User: The target is formylmethanofuran dehydrogenase subunit E family protein, from Archaea.
Target sequence: MIELPEDLQILKRFHGHLGPYVVVGYKMGKIGRQKINGKVSAIVRTGTRRPLSCIIDGIQFSSSCTLGKGNISIVDDGKACATFTGSGLIIDVMLRDEIKKLIDSTMSSDTEEKIALDLFHKDDDELFIVREIESTTSG
Starting binder: GNGDDEDEEEREEFAKALDYFYEMLEKFLKKDRKDFKNEEEYRRERKMLFAMAEWLLREAARRRRQ

A model of the two together, with the target as the first chain:
């Protein structure tokens, strides 16, 4: 039996289960939180229908952009994308299409936790296209 | 009555503004610095994106409180 990393144990308790998209959201939120010093706001383009909407919980967990604080907005675009803003930065994080297709074609109640763990251990560059804009570079 | 219709119309207008923002963000991010005619064009488009993002986030917060 493989033990879950501590963060994933807590994430699983928070979210109620551990699937691929809550881990995708966890990693997106970490990227945004780590790049932006200070207050962060998030626009999450997933919509509210499962399983893609599970990204929202992952982002809330790792970025501290939460509905209760009002620094997260959900857009019903059906896209595995999130935009983080703060401190003169815009950070756009998009799940690669090939990764999303792999998740959607292989995910089931029997496989979801194993896929989630596999995604957690992958490098961010394998999973995401991350693009950023700074407001104050070169004037 | 009309309050429900106005709320839905406002949500649709906000969603369209978000779509426009992301279309412009995508176009900006696909360009290399050399694809801009000059540095002023680059800075102008960059400033527009930040202004749009700031407005959208403020508007989302206002709509949630109302």
């Amino acid at each position: 039996m493989i033990e879950l990393p501590e963060d994933l144990q807590i994430l699983k308790r928070f979210h109620g289960h551990l699937g691929p998209y809550v881990v995708v959201g966890y990693k997106m939120g970490k990227i945004g939180r780590q790049k932006i010093n200070g207050k962060v706001s998030a626009i999450v383009r997933t919509g509210t229908r499962r399983p893609l909407s599970c990204i929202i919980d992952g982002i809330q967990f790792s970025s501290s952009c939460t509905l209760g604080k009002g620094n997260i907005s959900i857009v019903d675009d059906g896209k595995a994308c999130a935009t983080f803003t703060g401190s003169g930065l815009i950070i756009d994080v998009m799940l690669r299409d090939e990764i999303k297709k792999l998740i959607d074609s292989t995910m089931s109640s029997d496989t979801e936790e194993k896929i989630a763990l596999d995604l957690f251990h992958k490098d961010d560059d394998e999973l995401f296209i991350v693009r950023e804009i700074e407001s104050t570079t070169s004037g | 009555g009309n309050g429900d219709d106005e709320d839905e119309e406002e949500r649709e207008e906000f969603a369209k503004a978000l779509d426009y923002f992301y279309e412009m963000l995508e176009k900006f991010l696909k360009k290399d610095r050399k694809d801009f005619k000059n540095e002023e064009e680059y800075r102008r488009e960059r400033k527009m994106l930040f202004a749009m993002a700031e407005w959208l986030l403020r508007e989302a917060a206002r709509r949630r409180r109302q």
Everything here is an in silico prediction, with structures and outcomes alike computed by a model, not measured. Is binding to the target preserved in the L18Y, R46L variant of this starting binder?

Reply: No, it's predicted to be reduced. L18 is on the binder's first helix and R46 on its second, but neither the starting binder nor this variant settles into a trustworthy modelled complex. The contacts therefore can't explain the drop, and the starting binder remains the best design so far.

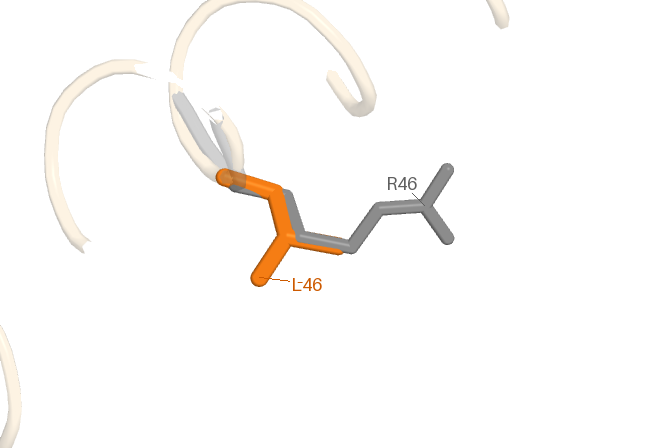
Close-up of R46L, old side chain gray and new one orange, with no target residue (blue in these views) close enough to be drawn. Only one of the repeated predictions is pictured each time, with dashes for its possible hydrogen bonds; a bond that most other predictions lack is treated as absent in the text.

User: How would R11K and Y22Q, both on the first helix, change the starting binder's engagement with the target?

Reply: They are predicted to strengthen it greatly, and both mutations are carried forward. The model now gives a confident complex. In it, the binder's Q22 hydrogen-bonds to the target's R45 and D92 and packs against D92, while K11 has no lasting contact. A polar, uncharged side chain plausibly suits a spot between a positive and a negative residue. What Y22 did before is unknown, and the two mutations weren't separated, so the credit stays shared.

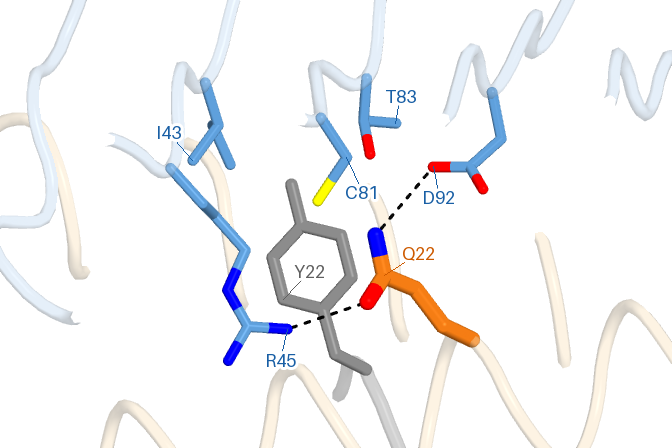
Close-up of Y22Q, with target residues I43, R45, C81, T83 and D92.

User: How would you characterise the impact of L18F, R43M, F50L and L57M together on the bound state?

Reply: The bound state is predicted to be strongly destabilised, with no reliable complex left. In the best design so far, L18 on the first helix packs against the target's I43, R45 and V75. On the second helix, F50 covers G88, L89, I90, I133, E134 and S135, L57 packs on S41, I43 and T85, and R43 only grazes S138. F50 has the most to lose: leucine is smaller and not aromatic, so it may cover less of that surface. The four mutations can't be told apart, though.

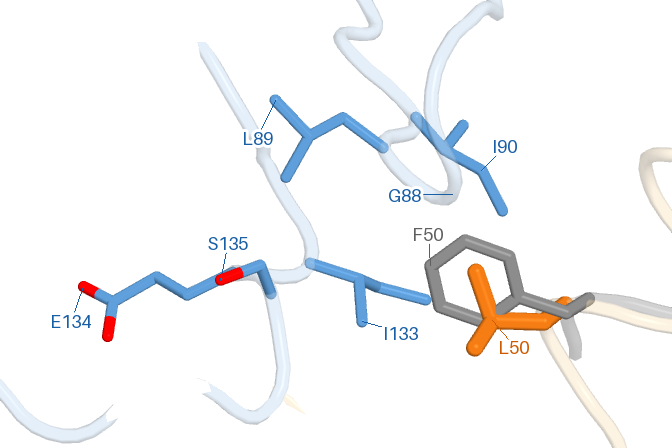
Close-up of F50L, with target residues G88, L89, I90, I133, E134 and S135.

User: Does the D19G, L25I variant improve binding, or is it a liability?

Reply: It's a liability, and a large one by prediction. Both positions are on the first helix. D19 forms a salt bridge with the target's R45, and L25 packs on D92, R131 and I133. Glycine has no charge to offer R45, which probably contributes. L25I is a subtler change of shape, and its share is unknown because the variant has no confident modelled complex.

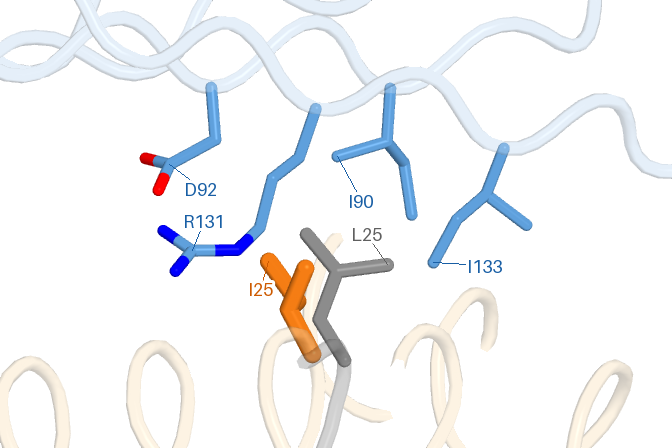
Close-up of L25I, with target residues I90, D92, R131 and I133.

User: Is binding preserved in the D19E, R43K, F50M, L57R variant?

Reply: No, it's predicted to be far weaker. D19E keeps the negative charge that pairs with the target's R45, and R43K keeps a positive charge at a position that hardly meets the target. The second-helix changes look more drastic. F50 gives up its aromatic ring over the G88 to S135 surface, and L57, which packs on S41, I43 and T85, becomes a charged arginine. That charge is probably unwelcome where a greasy side chain sat beside I43, but no dependable complex is predicted to confirm it.

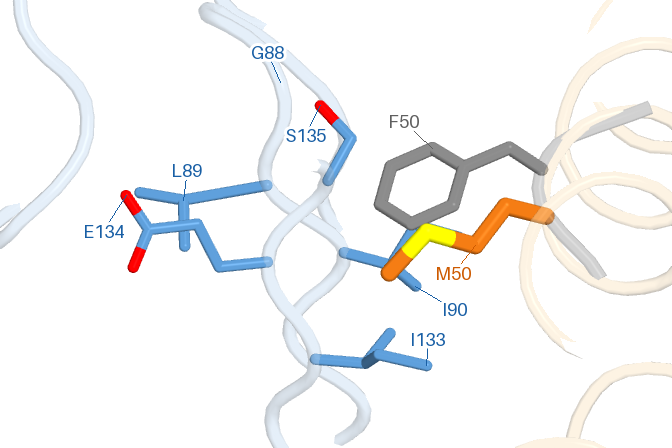
Close-up of F50M, with target residues G88, L89, I90, I133, E134 and S135.

User: How would A15K, L25Y, F28M and F50T change the binder's engagement with the target?

Reply: They are predicted to weaken it severely. On the first helix, A15 lightly touches the target's R45 and D77, L25 packs on D92, R131 and I133, and F28 packs on I133. F50, on the second, spans G88 to I90 and I133 to S135. Threonine is much smaller and more polar than phenylalanine, so F50T likely gives up greasy contact. With four mutations and no trustworthy complex, the blame can't be divided.

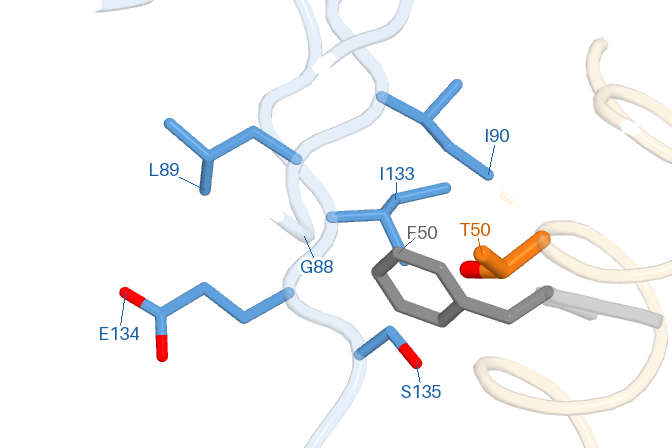
Close-up of F50T, with target residues G88, L89, I90, I133, E134 and S135.

User: How would you characterise the impact of A15I alone on the bound state?

Reply: The bound state is predicted to be stabilised, and A15I is carried forward. On the first helix, A15 made only light contact with the target's R45 and D77, whereas I15 packs firmly against D77. The larger side chain probably just fills more space there. The gain comes even though the binder's R46 loses a hydrogen bond to the target's T136. As a single mutation, this result belongs to A15I itself.

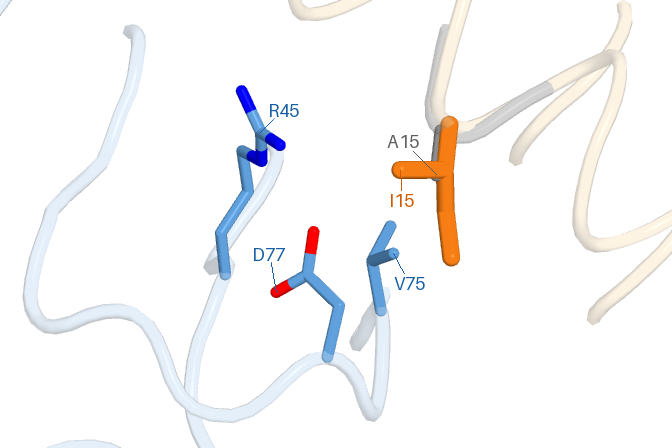
Close-up of A15I, with target residues R45, V75 and D77.

User: Does combining A53V with A61Q, both on the second helix, improve binding, or is it a liability?

Reply: Neither; it's predicted to be about neutral, so the best design so far stands. V53 keeps A53's packing on the target's I90 and adds T85. Q61 swaps a light touch on S73 for a hydrogen bond to the backbone of G70. Elsewhere, the binder's F21 gains packing on T83, while A60 loses its packing on I43. The gains and losses may roughly cancel.

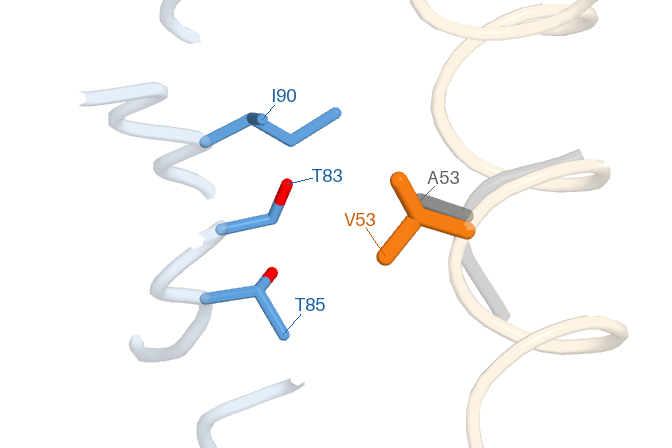
Close-up of A53V, with target residues T83, T85 and I90.

User: Is binding preserved in the R46S, F50H, L56F, R64Q variant, with all four changes on the second helix?

Reply: No, it's predicted to be much reduced, although the complex is still modelled with confidence. H50 keeps most of F50's surroundings and gains a hydrogen bond to the backbone of the target's G88, but loses L89. S46 only skims the 133 to 136 stretch, where R46 had packed on I133; serine is probably too short to do more. F56 touches I43 as lightly as L56 did. Q64 trades packing on G70 for packing on S73 and hydrogen bonds to the backbone of I72 and I74. On the first helix, L18, F21 and L25 lose contacts with I43, I90 and R131 respectively. Which mutation matters most is unresolved.

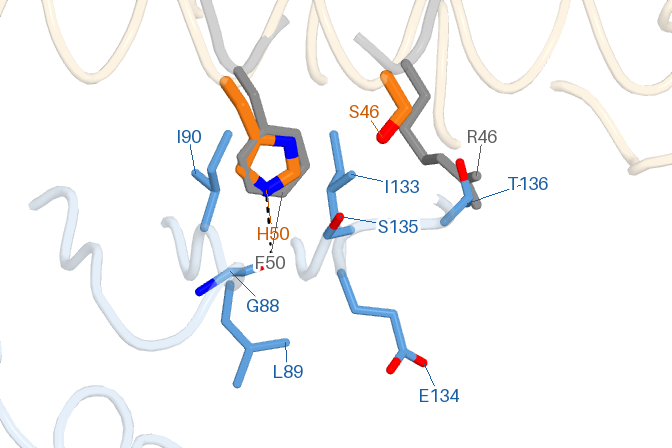
Close-up of F50H and R46S, with target residues G88, L89, I90, I133, E134, S135 and T136.

User: How would L18W and R43H change the binder's engagement with the target?

Reply: They are predicted to weaken it greatly. L18, on the first helix, packs on the target's I43, R45 and V75, and tryptophan may simply be too bulky for the space leucine fills. R43, on the second helix, has no lasting target contact, so its change looks less likely to matter. That is only an inference, since the variant yields no confident complex.

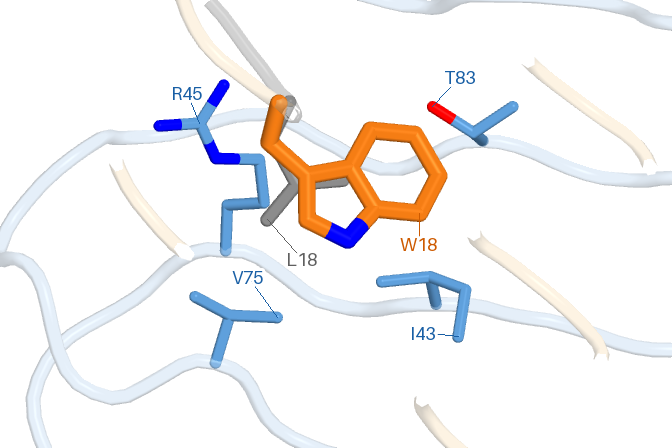
Close-up of L18W, with target residues I43, R45, V75 and T83.

User: How would you characterise the impact of L25D and L29K, both on the first helix, on the bound state?

Reply: The bound state is predicted to be strongly destabilised. L25 packs on the target's D92, R131 and I133, and L29 packs on R131. The mutations would bring a negative charge near D92 and a positive one near R131, so repulsion between like charges is a likely cause. No reliable complex remains to show how the two share the damage.

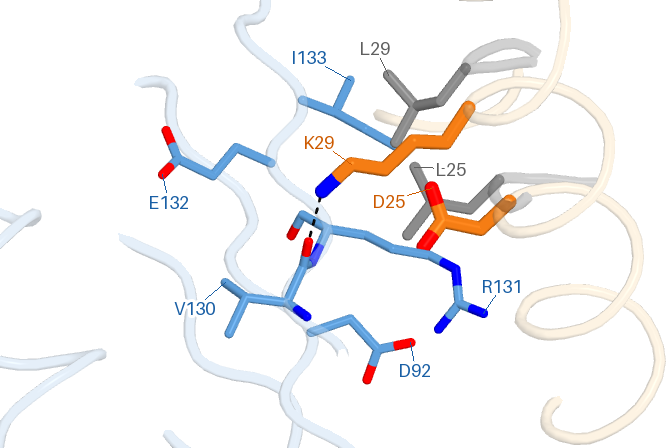
Close-up of L25D and L29K, with target residues D92, V130, R131, E132 and I133.

User: Does the K11T, D19E, F50N, R64V variant improve binding, or is it a liability?

Reply: It's a liability, with a large predicted loss. In the best design so far, K11 on the first helix hydrogen-bonds to the backbone of the target's D76, and D19 pairs with R45. On the second helix, F50 covers the G88 to I90 and I133 to S135 surface, and R64 packs on G70. Asparagine is small and polar, a poor substitute for phenylalanine's broad greasy contact. The other three changes may also contribute, and the model offers no confident complex to separate them.

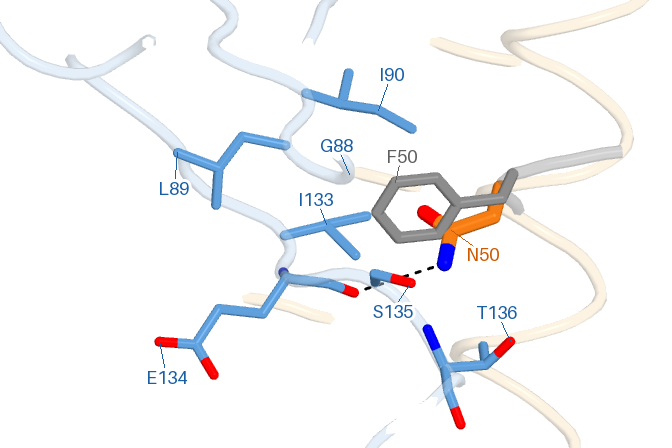
Close-up of F50N, with target residues G88, L89, I90, I133, E134, S135 and T136.

User: Is binding preserved in the K27E variant?

Reply: Yes, it's predicted to be essentially preserved. Position 27 is on the first helix, and neither lysine nor glutamate makes a lasting contact with the target. Even a reversal of charge seems to matter little there. With no gain, K27 stays in the best design so far.

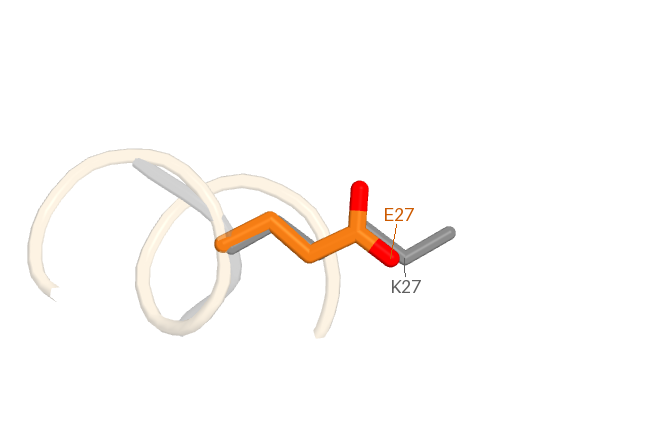
Close-up of K27E, with no target residue close enough to be drawn.

User: How would F21L on the first helix and A60M on the second change the binder's engagement with the target?

Reply: Together they are predicted to weaken it greatly. F21 packs on the target's I90, and L21 has no lasting contact. M60 keeps A60's packing on I43 and adds S73 and V75. The binder's Q22 also gains packing on R45, while L25 loses R131. Leucine is smaller than phenylalanine and may not reach I90, but this pair alone can't show how the loss is shared.

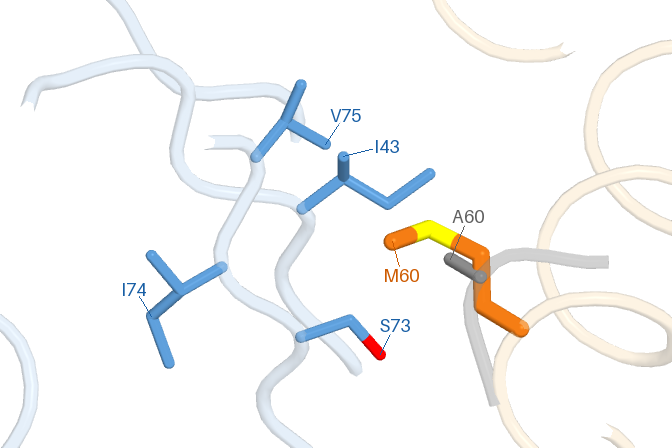
Close-up of A60M in the variant with F21L, with target residues I43, S73, I74 and V75.

User: How would you characterise the impact of A60M alone on the bound state?

Reply: The bound state is predicted to be destabilised, plainly but less than when F21L is present too. A60M is thus harmful by itself, and F21L appears to add to the harm. M60 packs on the target's S73 and V75 but gives up A60's contact with I43, and the binder's L18 loses I43 as well. The longer side chain may crowd its surroundings.

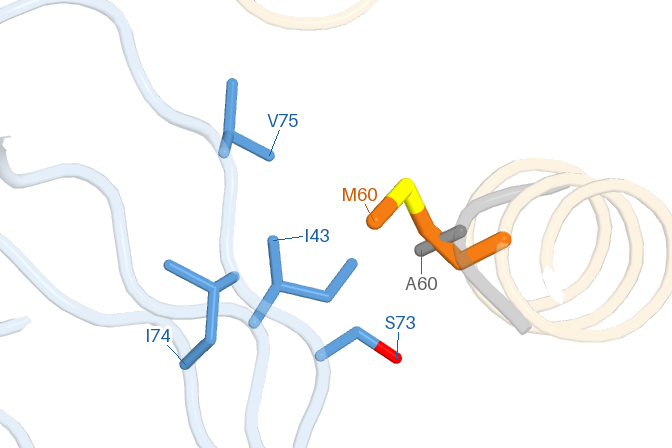
Close-up of A60M alone, with target residues I43, S73, I74 and V75.

User: Does the F21Y, Q22N, A60Q, R64A variant improve binding, or is it a liability?

Reply: It's a liability, and the predicted loss is large. On the first helix, F21 packs on the target's I90, and Q22 hydrogen-bonds to R45 and D92. On the second, A60 packs on I43 and R64 on G70. Asparagine has the same amide group as glutamine on a shorter side chain, so it may not reach both partners. Without a dependable complex, no single mutation can be blamed.

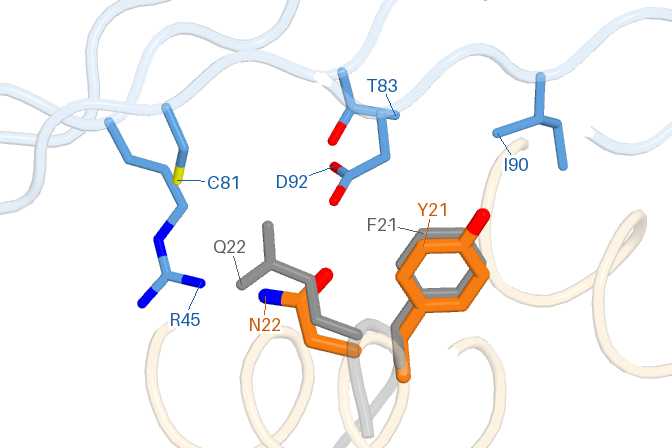
Close-up of Q22N and F21Y, with target residues R45, C81, T83, I90 and D92.

User: Is binding preserved in the L29V, A53V, L57A, R64Q variant?

Reply: Preserved and improved, by prediction, so all four mutations are carried forward. On the first helix, V29 still packs on the target's R131. On the second, V53 packs on T85 as well as I90, and A57 keeps I43 but drops S41 and T85. Q64 replaces packing on G70 with packing on S73 and hydrogen bonds to the backbone of I72 and I74. The binder's L49 also gains I133, while L18 and A60 lose I43 and R46 loses I133. Q64's new polar contacts may help, but the gain belongs to the set.

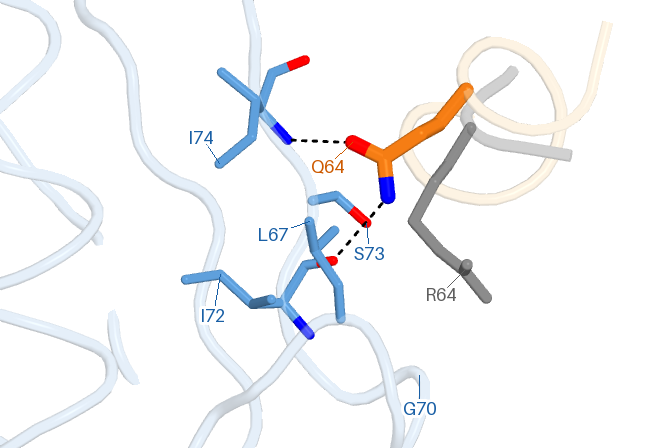
Close-up of R64Q, with target residues L67, G70, I72, S73 and I74.

User: How would D19E, E26P, R46F and F50I change the binder's engagement with the target?

Reply: They are predicted to weaken it greatly. On the first helix, D19 and E26 form salt bridges with the target's R45 and R131. E19 makes no lasting contact, and P26 only brushes R131. On the second helix, R46 had bonded to T137 and the backbone of S135; F46 instead packs across G88, I90, I133, E134 and S135, much of F50's territory, while I50 keeps only I90. The binder's F14, R33 and Y42 pick up new contacts, but L25, L49 and V53 lose theirs with R131, I133 and I90. Losing two charge pairs probably costs more than the new contacts return, though the shares are unknown.

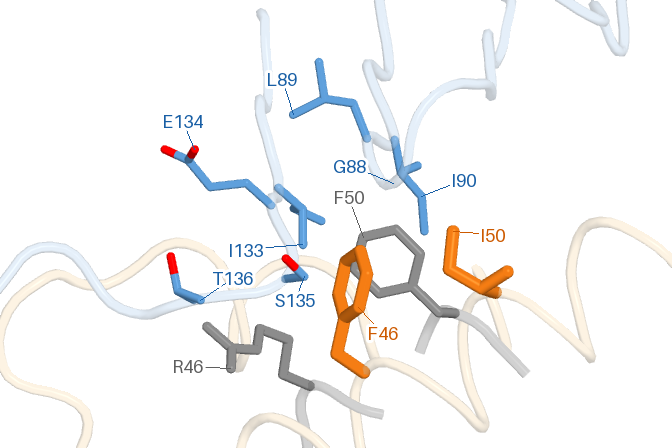
Close-up of R46F and F50I, with target residues G88, L89, I90, I133, E134, S135 and T136.

User: Which design is the best overall, and how does it differ from the starting binder?

Reply: It's the L29V, A53V, L57A, R64Q variant, which also carries R11K, Y22Q and A15I from earlier. It is predicted to bind far better than the starting binder.
Best design: GNGDDEDEEEKEEFIKALDYFQEMLEKFVKKDRKDFKNEEEYRRERKMLFAMVEWLAREAARRQRQ

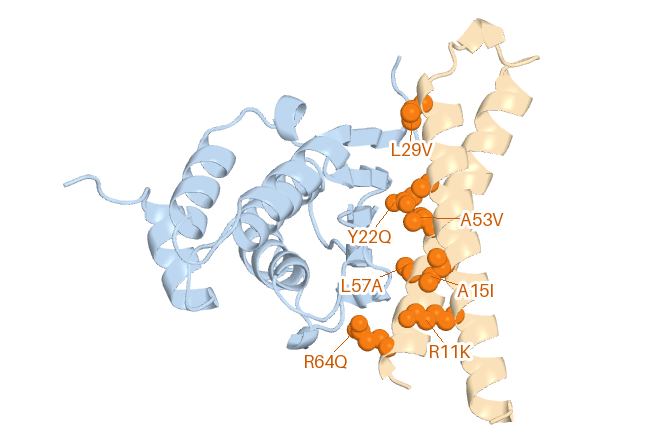
The whole final complex, target pale blue and binder pale orange, with the side chains that differ from the start as orange spheres.

User: What does this target want from a binder?

Reply: The predictions favor a greasy core with well-placed polar and charged contacts around it. At the core, F50 lies over the target's G88 to I90 and I133 to S135. Leucine, methionine, threonine, histidine, asparagine and isoleucine all appear there only in losing variants, always with other mutations, so keeping phenylalanine is the safer choice. F21 on I90 also looks worth keeping. Leucine suits positions 18 and 25: larger aromatics at 18, and isoleucine, tyrosine or aspartate at 25, came only with losses, again in company.

Around that core, the target's charges call for partners. D19 pairs with R45, E26 with R131, and Q22 bonds to both R45 and D92. Glutamate at 19 never appears in a winning variant, so the right charge alone may not be enough. R46 is best kept for its polar contacts near S135 and T137.

Size matters position by position. Isoleucine at 15 helps by itself, while methionine at 60 hurts by itself, so alanine is favored there. Valine is tolerated at 29 and 53, alanine at 57 and glutamine at 64, though their benefit was only seen together. Position 27 seems free to vary. Above all, the predictions advise against shrinking F50, placing like charges near D92 or R131, and adding bulk at 60.